# Fitting a minibinder to a mixed charged and nonpolar site on an M23 peptidase

A surface that mixes arginines with valines and aromatic rings poses a chemical problem: a partner must cover nonpolar groups without stranding charges away from water. Such a site, on an M23 family peptidase from Microbacteriaceae (possibly one domain of the protein), was the target of a 78-residue helical minibinder. All structures and binding effects were computed, and none was tested experimentally.

Target sequence: MLRLGALLLLLAAAAPPASPPAWSWPTASHAVVRGFEAPATVYAAGHRGVDVRAAPGEPVRAVADGTVAFAGPVVDRGVVAIDHAGVRSSVEPVTPAVHAGDAVRRGEVIGRMSTGGPHPAGVLHLGARVRAGDGWVYVSPLLWLGGARRAVLLPDSAW

Starting binder: MKEEKISYDEFMEIFQDLLDVLSDIKEGTADEEFAKKLRKEIERLMEYFETQDPEKYKENYEFLKKVYEKIEKYLKEN

Predicted structure:
């Protein structure tokens, strides 16, 4: 009896980290104007997220439940980054409406579309970074947006 | 990159590494050598921002200082 209870606890404790459920779009528009472009090398040019059309001043929303990792200026533009348990989303340029440590729910307003930096007017940069093995890597947010058929399936060595 | 200016892309890479290490410290999975590398990057960035308009970059500097203190504590404990 005690051993059966202990076995059940071990099974519960071994549950794999959940991928976030399908991400909600952070913007009213789903138009991707520039997709993910993995850099050829660590320092090479590329696009480490996706650019999505967003009207000036529009609400920007959390892609999933999480905890705000950062909200504030990064150089000359506002950034909000949210931890989603093994995945981190980031959006810019945004005037934040949240603070680091805040719990947020999927679809909750986390800020408003702003200006600044080198991005063209009217696009929001959405980034995704996942914990893989001993490090973190960029992946395309499109893997989760719109109910992707399969969540990112990391290799067994990544866990 | 010019000596007097850090590109957005360079800073964003370091910024994401800072968030990575903070998360890893919290989860107890941080790598000591990576933390030492980031400590050096933070020192460089703080020095850069000290040469800039302090009103404009105050929040960036304070964030760097916070992360620096967390990394220092981690390294002393390991």
């Amino acid at each position: 009896m005690l051993r059966l209870g202990a076995l059940l606890l071990l099974l519960a404790a071994a549950a794999p980290p959940a991928s976030p459920p399908a991400w909600s779009w952070p913007t009213a528009s789903h138009a991707v104007v520039r997709g993910f472009e993995a850099p050829a090398t660590v320092y090479a040019a590329g696009h480490r997220g996706v650019d999505v059309r967003a009207a000036p001043g529009e609400p920007v929303r959390a892609v999933a439940d999480g905890t705000v990792a950062f909200a504030g200026p990064v150089v000359d533009r506002g950034v909000v980054a949210i931890d989603h348990a093994g995945v981190r989303s980031s959006v810019e340029p945004v005037t934040p409406a949240v603070h680091a440590g805040d719990a947020v729910r999927r679809g909750e307003v986390i800020g408003r579309m702003s200006t600044g930096g080198p991005h063209p007017a009217g696009v929001l940069h959405l980034g995704a970074r996942v914990r893989a093995g001993d490090g973190w890597v960029y992946v395309s947010p499109l893997l989760w947006l719109g109910g992707a058929r399969r969540a990112v399936l990391l290799p067994d060595s990544a866990w | 990159m010019k000596e007097e200016k850090i590109s957005y892309d360079e800073f964003m890479e370091i910024f994401q590494d800072l968030l990575d290490v903070l998360s890893d410290i919290k989860e107890g999975t941080a790598d000591e050598e990576f933390a030492k590398k980031l400590r050096k990057e933070i020192e460089r960035l703080m020095e850069y921002f000290e040469t800039q308009d302090p009103e404009k970059y105050k929040e960036n500097y304070e964030f760097l200082k916070k992360v620096y203190e967390k990394i220092e504590k981690y390294l002393k404990e390991n």

At each step, a script applied several substitutions together to the best design so far.

## Step 1: E13→W, L19→D, S23→W, Y57→L

The E13→W/L19→D/S23→W/Y57→L variant was predicted to be strongly detrimental and was discarded. Binder E13 had formed a salt bridge with target R48 and a hydrogen bond with Y138, while L19, S23 and Y57 lay against target F70, W136 and V75, respectively. The variant could not be placed reliably. Losing the ion pair and bringing a carboxylate beside F70 were plausible causes.

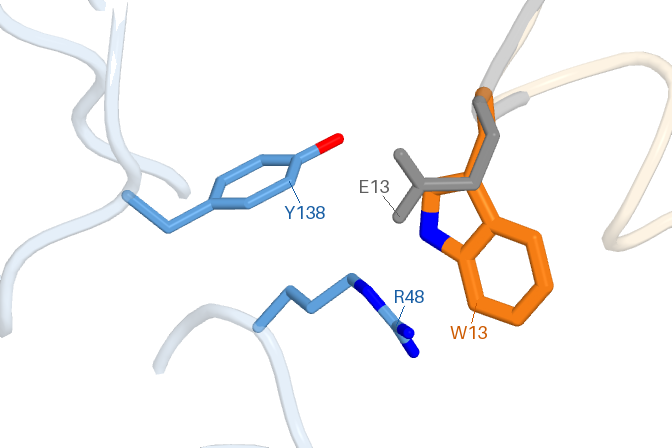
E13→W is overlaid on the earlier pose near target R48 and Y138, with the old side chain gray, the new orange and target residues blue. Each close-up shows one of several predicted models, with close polar atoms joined by dashes; the text follows the consensus of the predictions, so the two can differ.

## Step 2: Y8→Q, E13→K, E59→K

Against the target, Y8→Q/E13→K/E59→K was predicted to perform far worse than the starting design. Binder Y8 had touched target R77 and P118 and hydrogen-bonded to E92; glutamine kept only P118. Binder K13 stayed beside target R48, probably exchanging attraction for repulsion, and K59 lost glutamate's contact with target P73. The binder shifted, drawing its F11 off target V74 and V75.

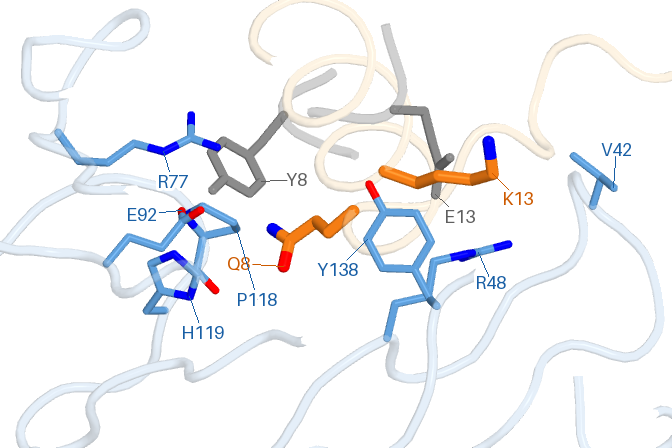
E13→K and Y8→Q are shown with target R48, R77, E92, P118 and Y138.

## Step 3: F11→S, M12→R, D17→R, F63→L

Owing to F11→S, M12→R, D17→R and F63→L, the modeled complex weakened greatly. In a different pose, binder S11 lacked phenylalanine's contacts with target V74 and V75, and position 63 moved from target F70 to Y43. Binder D17 had paired with target R129, whereas R17 paired with E92, and binder R12 approached the like charge of target R131. Extra cations probably suited this arginine-rich surface poorly.

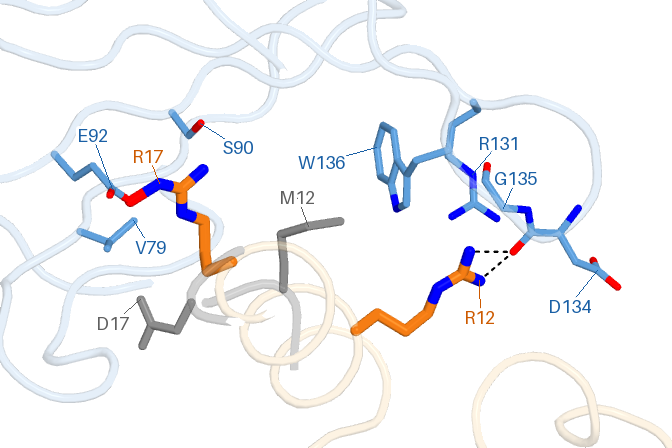
D17→R and M12→R appear near target E92 and R131, with the old binder superposed on the new pose.

## Step 4: Y8→W, F11→Q, E13→R, L19→M

The computed verdict on Y8→W/F11→Q/E13→R/L19→M was strongly unfavorable, and no dependable pose emerged. Judging from the old contacts, binder R13 would have faced target R48 with a like charge, while Q11 would have offered a polar amide to target V74 and V75. The effects of W8 and M19 could not be separated from these.

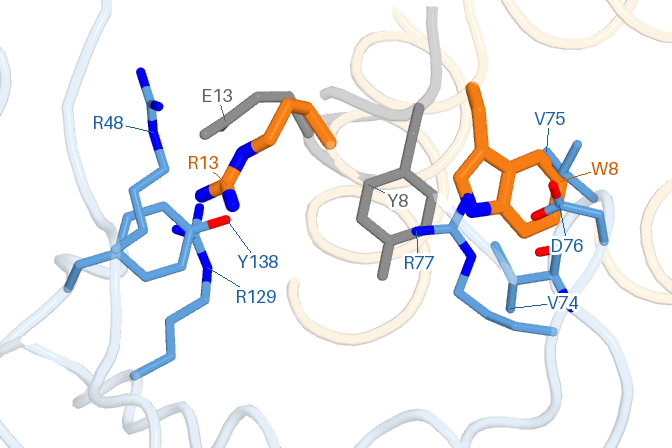
E13→R and Y8→W are overlaid on the earlier pose near target R48, R77 and Y138.

## Step 5: Q16→V, Y57→G, E59→W, N60→L

The Q16→V/Y57→G/E59→W/N60→L variant fared far worse in prediction than the starting design, and its placement was uncertain. Binder Q16 had hydrogen-bonded to target R88, and N60 to the backbone of target V75. Valine and leucine side chains cannot make such bonds. Glycine also removed the ring resting on V75 and may have loosened the binder's third helix.

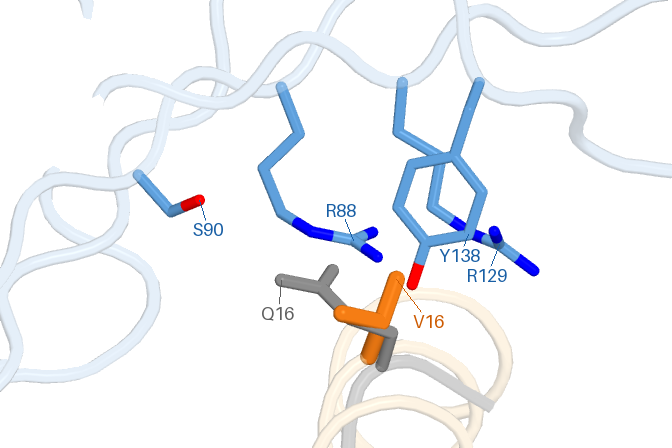
Q16→V is overlaid on the earlier pose near target R88, S90 and R129.

## Step 6: Y8→R, F15→L, F63→M

With Y8→R, F15→L and F63→M, predicted binding weakened sharply. Binder F15 and F63 had both covered target F70, and Y8 had bonded to target E92. The binder adopted another pose in which none of the replacements held a steady contact, suggesting that the rings had collectively helped to seat it.

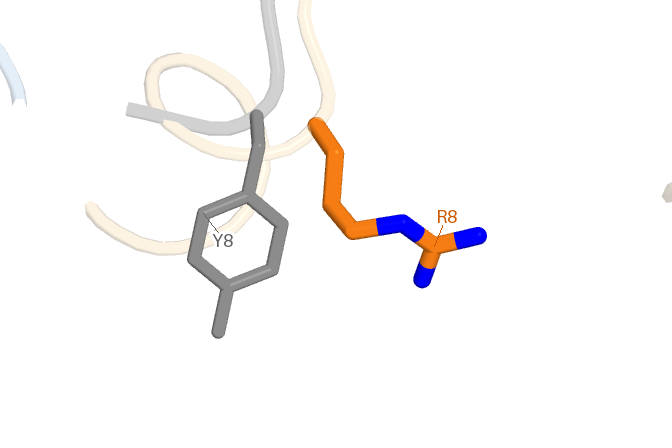
Y8→R is shown with the old binder superposed on the new pose and no target residue near enough to draw.

## Step 7: Y8→F, L19→Y, D24→K

Modeling judged Y8→F/L19→Y/D24→K strongly detrimental and gave no trustworthy pose. Binder F8 lacked the hydroxyl that had bonded to target E92, and Y19 may have crowded leucine's place against target F70 and R88. Binder D24 had paired with target R131 and hydrogen-bonded to W136, roles for which a cationic lysine was ill suited.

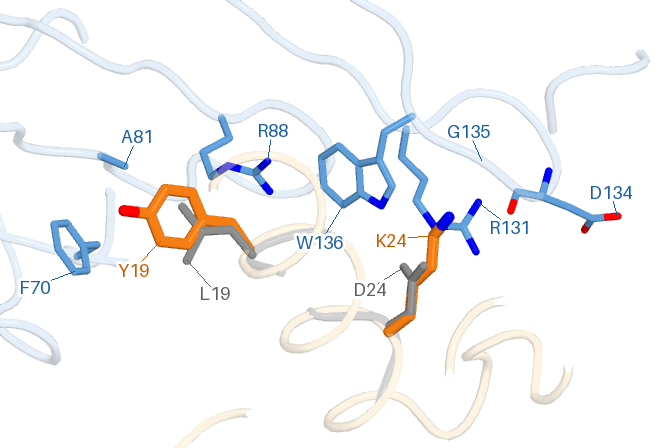
L19→Y and D24→K are overlaid on the earlier pose near target F70, R88, R131 and W136.

## Step 8: Y8→W, F11→N, E13→K, L19→V

Against the target, Y8→W/F11→N/E13→K/L19→V was predicted to perform worse than the starting design. Binder W8, K13 and V19 retained only target P118, R48 and F70, respectively, without the former E92 hydrogen bond or R48 salt bridge. Binder N11 left the target valines. The pose shifted and binder Q16 lost its bonds to target R88; new packing by binder D9 and M12 apparently did not compensate.

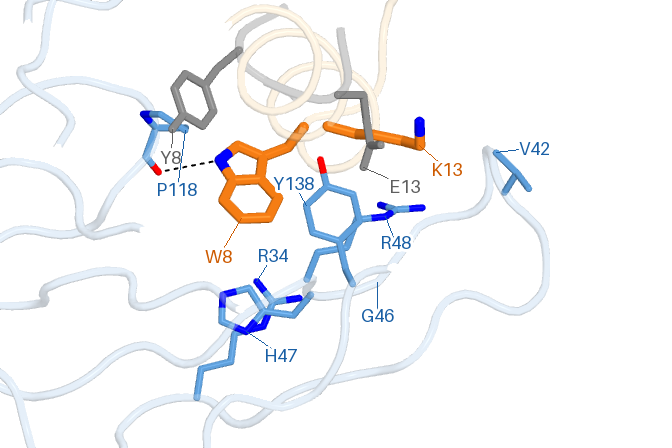
E13→K and Y8→W are shown with target R48, P118 and Y138.

## Step 9: Y8→W, F15→E, S23→Y, F63→V

Owing to Y8→W, F15→E, S23→Y and F63→V, the computed complex weakened greatly, and the starting design was again retained. In a new pose, binder W8 and E15 disengaged, position 23 moved from target W136 to a hydrogen bond with E37, and V63 met target Y43. Replacing the rings around target F70 with a carboxylate and a small side chain probably undermined the original arrangement.

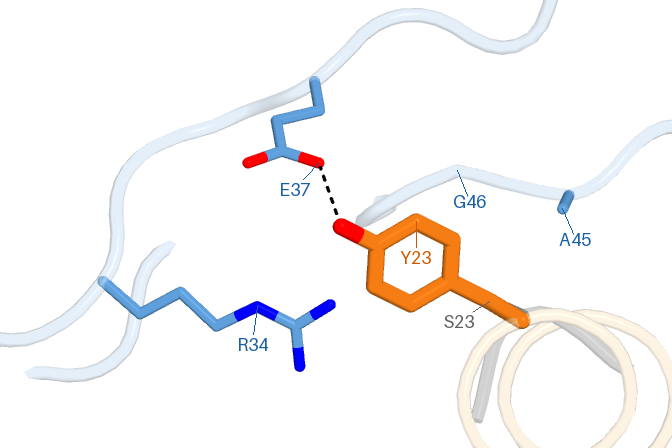
S23→Y appears near target R34, E37, A45 and G46, with the old binder superposed on the new pose.

## Step 10: F11→I, M12→L, F63→W

The F11→I/M12→L/F63→W variant was predicted to be strongly beneficial and became the best design so far. Binder M12 had only grazed the target, whereas L12 packed against target V74. Binder I11 kept target V75 but released V74, and W63 presented a larger ring to target F70.

Elsewhere, binder Y8 gained contact with both valines, and Q16 traded packing on target R129 for a hydrogen bond to S90. A closer nonpolar fit that spared the salt bridges was the likely explanation, although no single substitution could be credited.

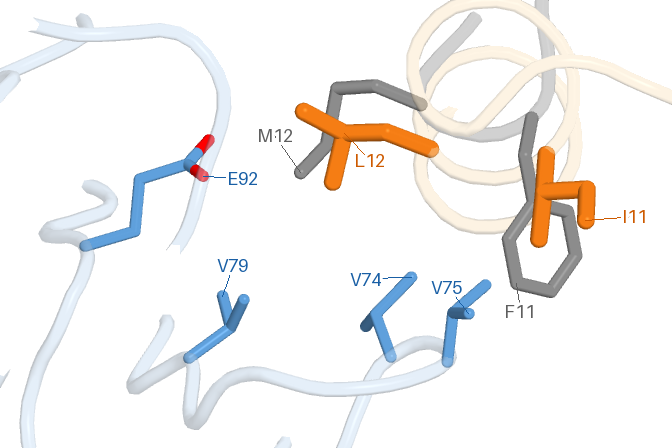
M12→L and F11→I are shown with target V74, V75, V79 and E92.

## Step 11: Y8→E, Q16→D, D20→N, D24→K

The Y8→E/Q16→D/D20→N/D24→K variant performed far worse in modeling than the best design so far and had no reliable pose. Binder D20 had bridged target R88 and R129, and D24 had paired with target R131, so neutralizing one and reversing the other probably cost attraction. Binder E8 would also have faced acidic target E92, while D16 shortened a hydrogen-bonding side chain.

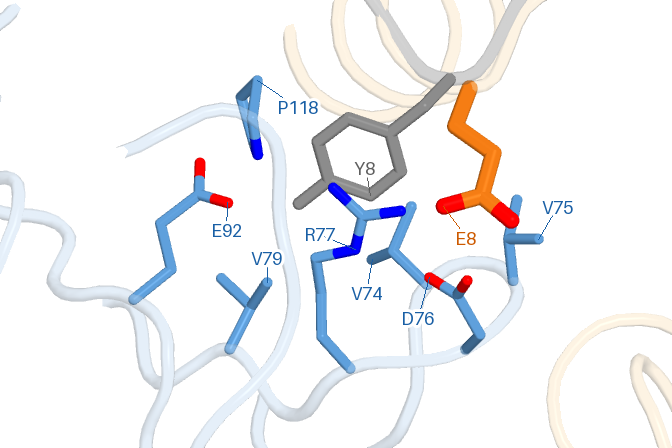
Y8→E is overlaid on the earlier pose near target V74, V75, R77 and E92.

## Step 12: D17→N, L19→Y, D20→G, S23→T

With D17→N, L19→Y, D20→G and S23→T, expected binding fell steeply, and the pose was unresolved. The binder lost the carboxylates that had paired with target R129 and R88, and glycine may have destabilized its first helix. Tyrosine again replaced L19 beside target F70, but, as in step 7, the accompanying loss of acidic residues obscured its own effect.

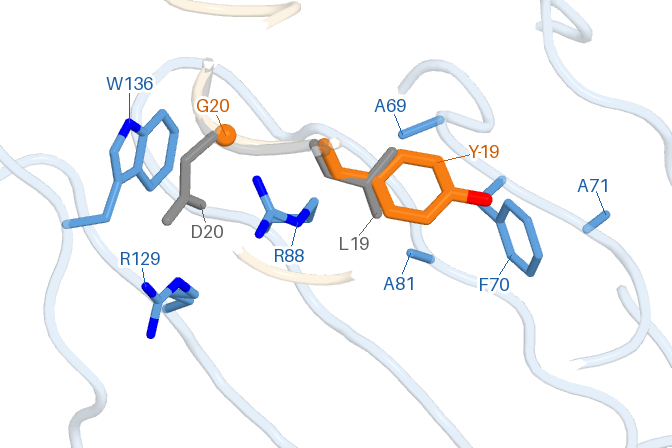
L19→Y and D20→G are overlaid on the earlier pose near target F70, R88, R129 and W136.

## Step 13: F15→Y, T29→I, E47→N, Y74→F

The computed verdict on F15→Y/T29→I/E47→N/Y74→F was favorable, and all four substitutions were carried forward. Binder Y15 preserved ring packing against target F70 and V74. In a binder loop, I29 only brushed target R131, to which threonine had hydrogen-bonded, and binder Q16 lost its bond to target S90. Binder positions 47 and 74 had no persistent target contact before or after. The contacts did not explain the gain.

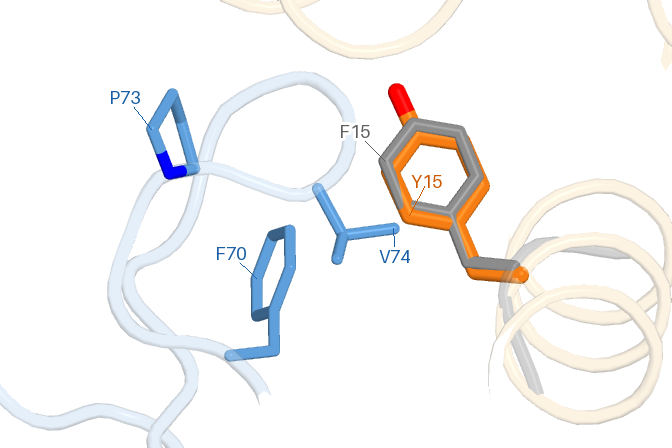
F15→Y is shown with target F70, P73 and V74.

## Step 14: L12→I, Y15→I, L19→E, I29→D

Against the target, L12→I/Y15→I/L19→E/I29→D was predicted to perform far worse than the best design so far. The binder settled differently, with I12 off target V74 and both I15 and D29 disengaged. Binder position 19 left target F70 and R88 to hydrogen-bond with R48 and Y138. Removing a ring and adding a charge probably spoiled the fit around F70.

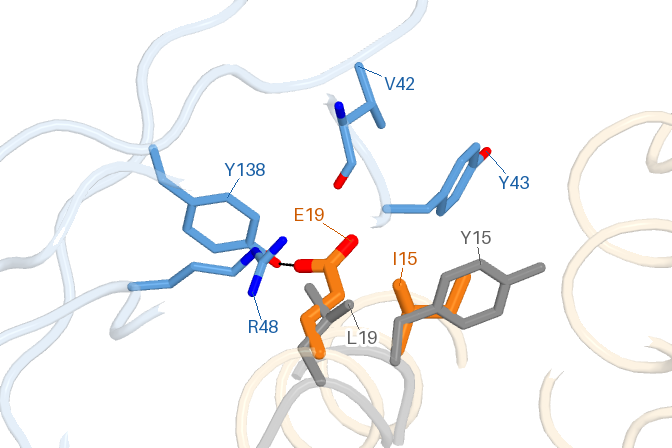
L19→E and Y15→I appear with target Y43, R48 and Y138, with the old binder superposed on the new pose.

## Step 15: S23→K, E32→V, F34→I, K37→E

After S23→K, E32→V, F34→I and K37→E, the modeled complex held about as well as before, and the substitutions were not adopted. Binder K23 kept serine's contact with target W136 and also reached D83, without a salt bridge, while binder I29 gained packing on target R131. The other substitutions, in the second helix, lay off the interface. The added contacts brought no evident net benefit.

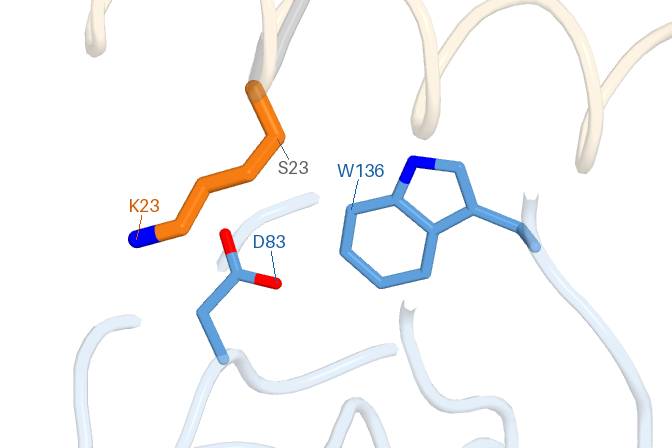
S23→K is shown with target D83 and W136.

## Step 16: Y8→I, L12→F, E13→N, D24→I

Modeling judged Y8→I/L12→F/E13→N/D24→I strongly detrimental and could not position the binder reliably. The substitutions removed the hydroxyl bonded to target E92 and the charges paired with target R48 and R131, probably loosening attachment along the first helix. Binder F12 may also have been too bulky for leucine's place on target V74.

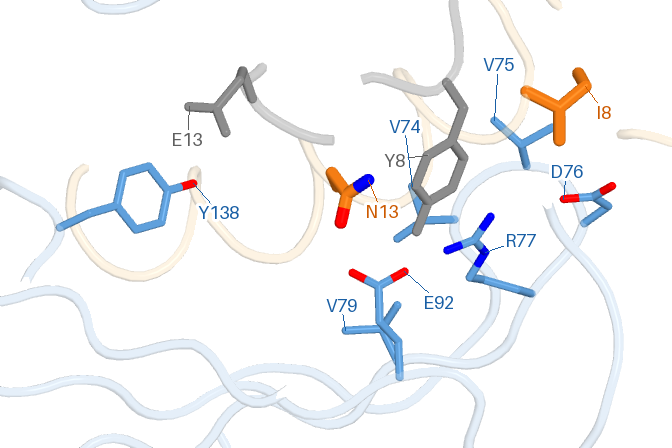
E13→N and Y8→I are overlaid on the earlier pose near target R77, E92 and Y138.

## Step 17: Y8→E, E13→A, S23→V, F49→W

The Y8→E/E13→A/S23→V/F49→W variant fared far worse in prediction than the best design so far. In an altered pose, binder E8 kept none of tyrosine's contacts, and A13 touched target R48 without an ion pair. Binder position 23 moved from target W136 to A69 and F70, while W49 lost phenylalanine's contact with target V75. Loss of the polar anchors at 8 and 13 plausibly allowed the rearrangement.

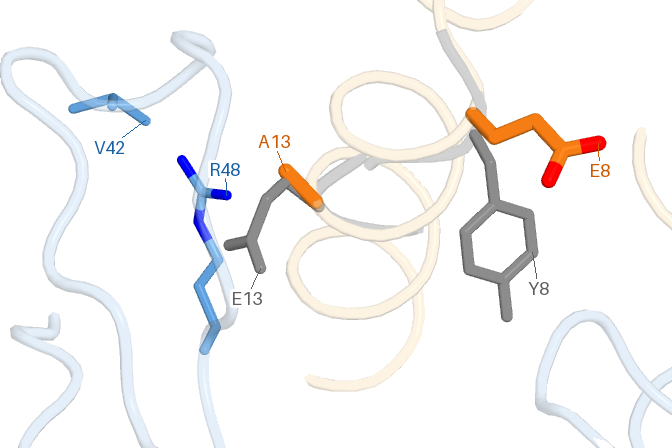
E13→A and Y8→E appear with target V42 and R48, with the old binder superposed on the new pose.

## The final design and the target's preferences

The best design overall came from step 13 and was predicted to be far better than the start, with a confidently modeled interface. It carried F11→I, M12→L, F15→Y, T29→I, E47→N, F63→W and Y74→F.

Final binder: MKEEKISYDEILEIYQDLLDVLSDIKEGIADEEFAKKLRKEIERLMNYFETQDPEKYKENYEWLKKVYEKIEKFLKEN

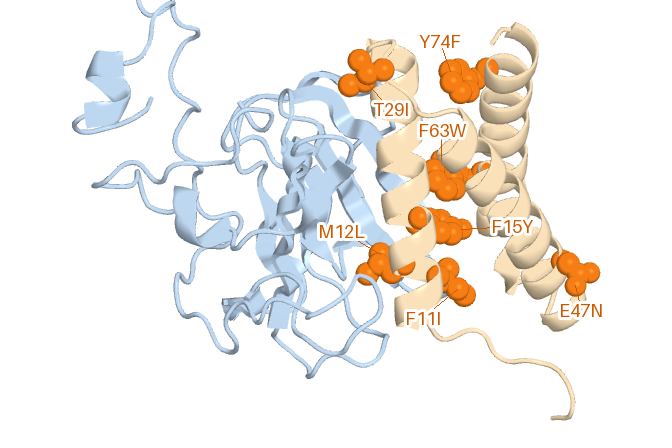
The final complex is shown with the target pale blue, the binder pale orange and side chains that differ from the start as orange spheres.

The predictions favored a first helix with acids facing the target's arginines: binder E13 with R48, D17 with R129, D20 with R88 and R129, and D24 with R131. They also favored tyrosine at binder position 8, combining packing with a hydrogen bond to target E92, and amides at 16 and 60, bonding to target R88 and the V75 backbone.

For the nonpolar patch, the models preferred aliphatic binder residues at 11 and 12 against target V75 and V74, with aromatic rings at 15 and 63 and leucine at 19 around target F70. Binder F49 and Y57 further covered V75, while position 23 tolerated lysine.

Because substitutions always came in groups, these preferences remained inferences. The predictions argued against neutralizing or reversing the interface acids, replacing Y8, putting small polar side chains at 11, or introducing charge at 12, 15 or 19.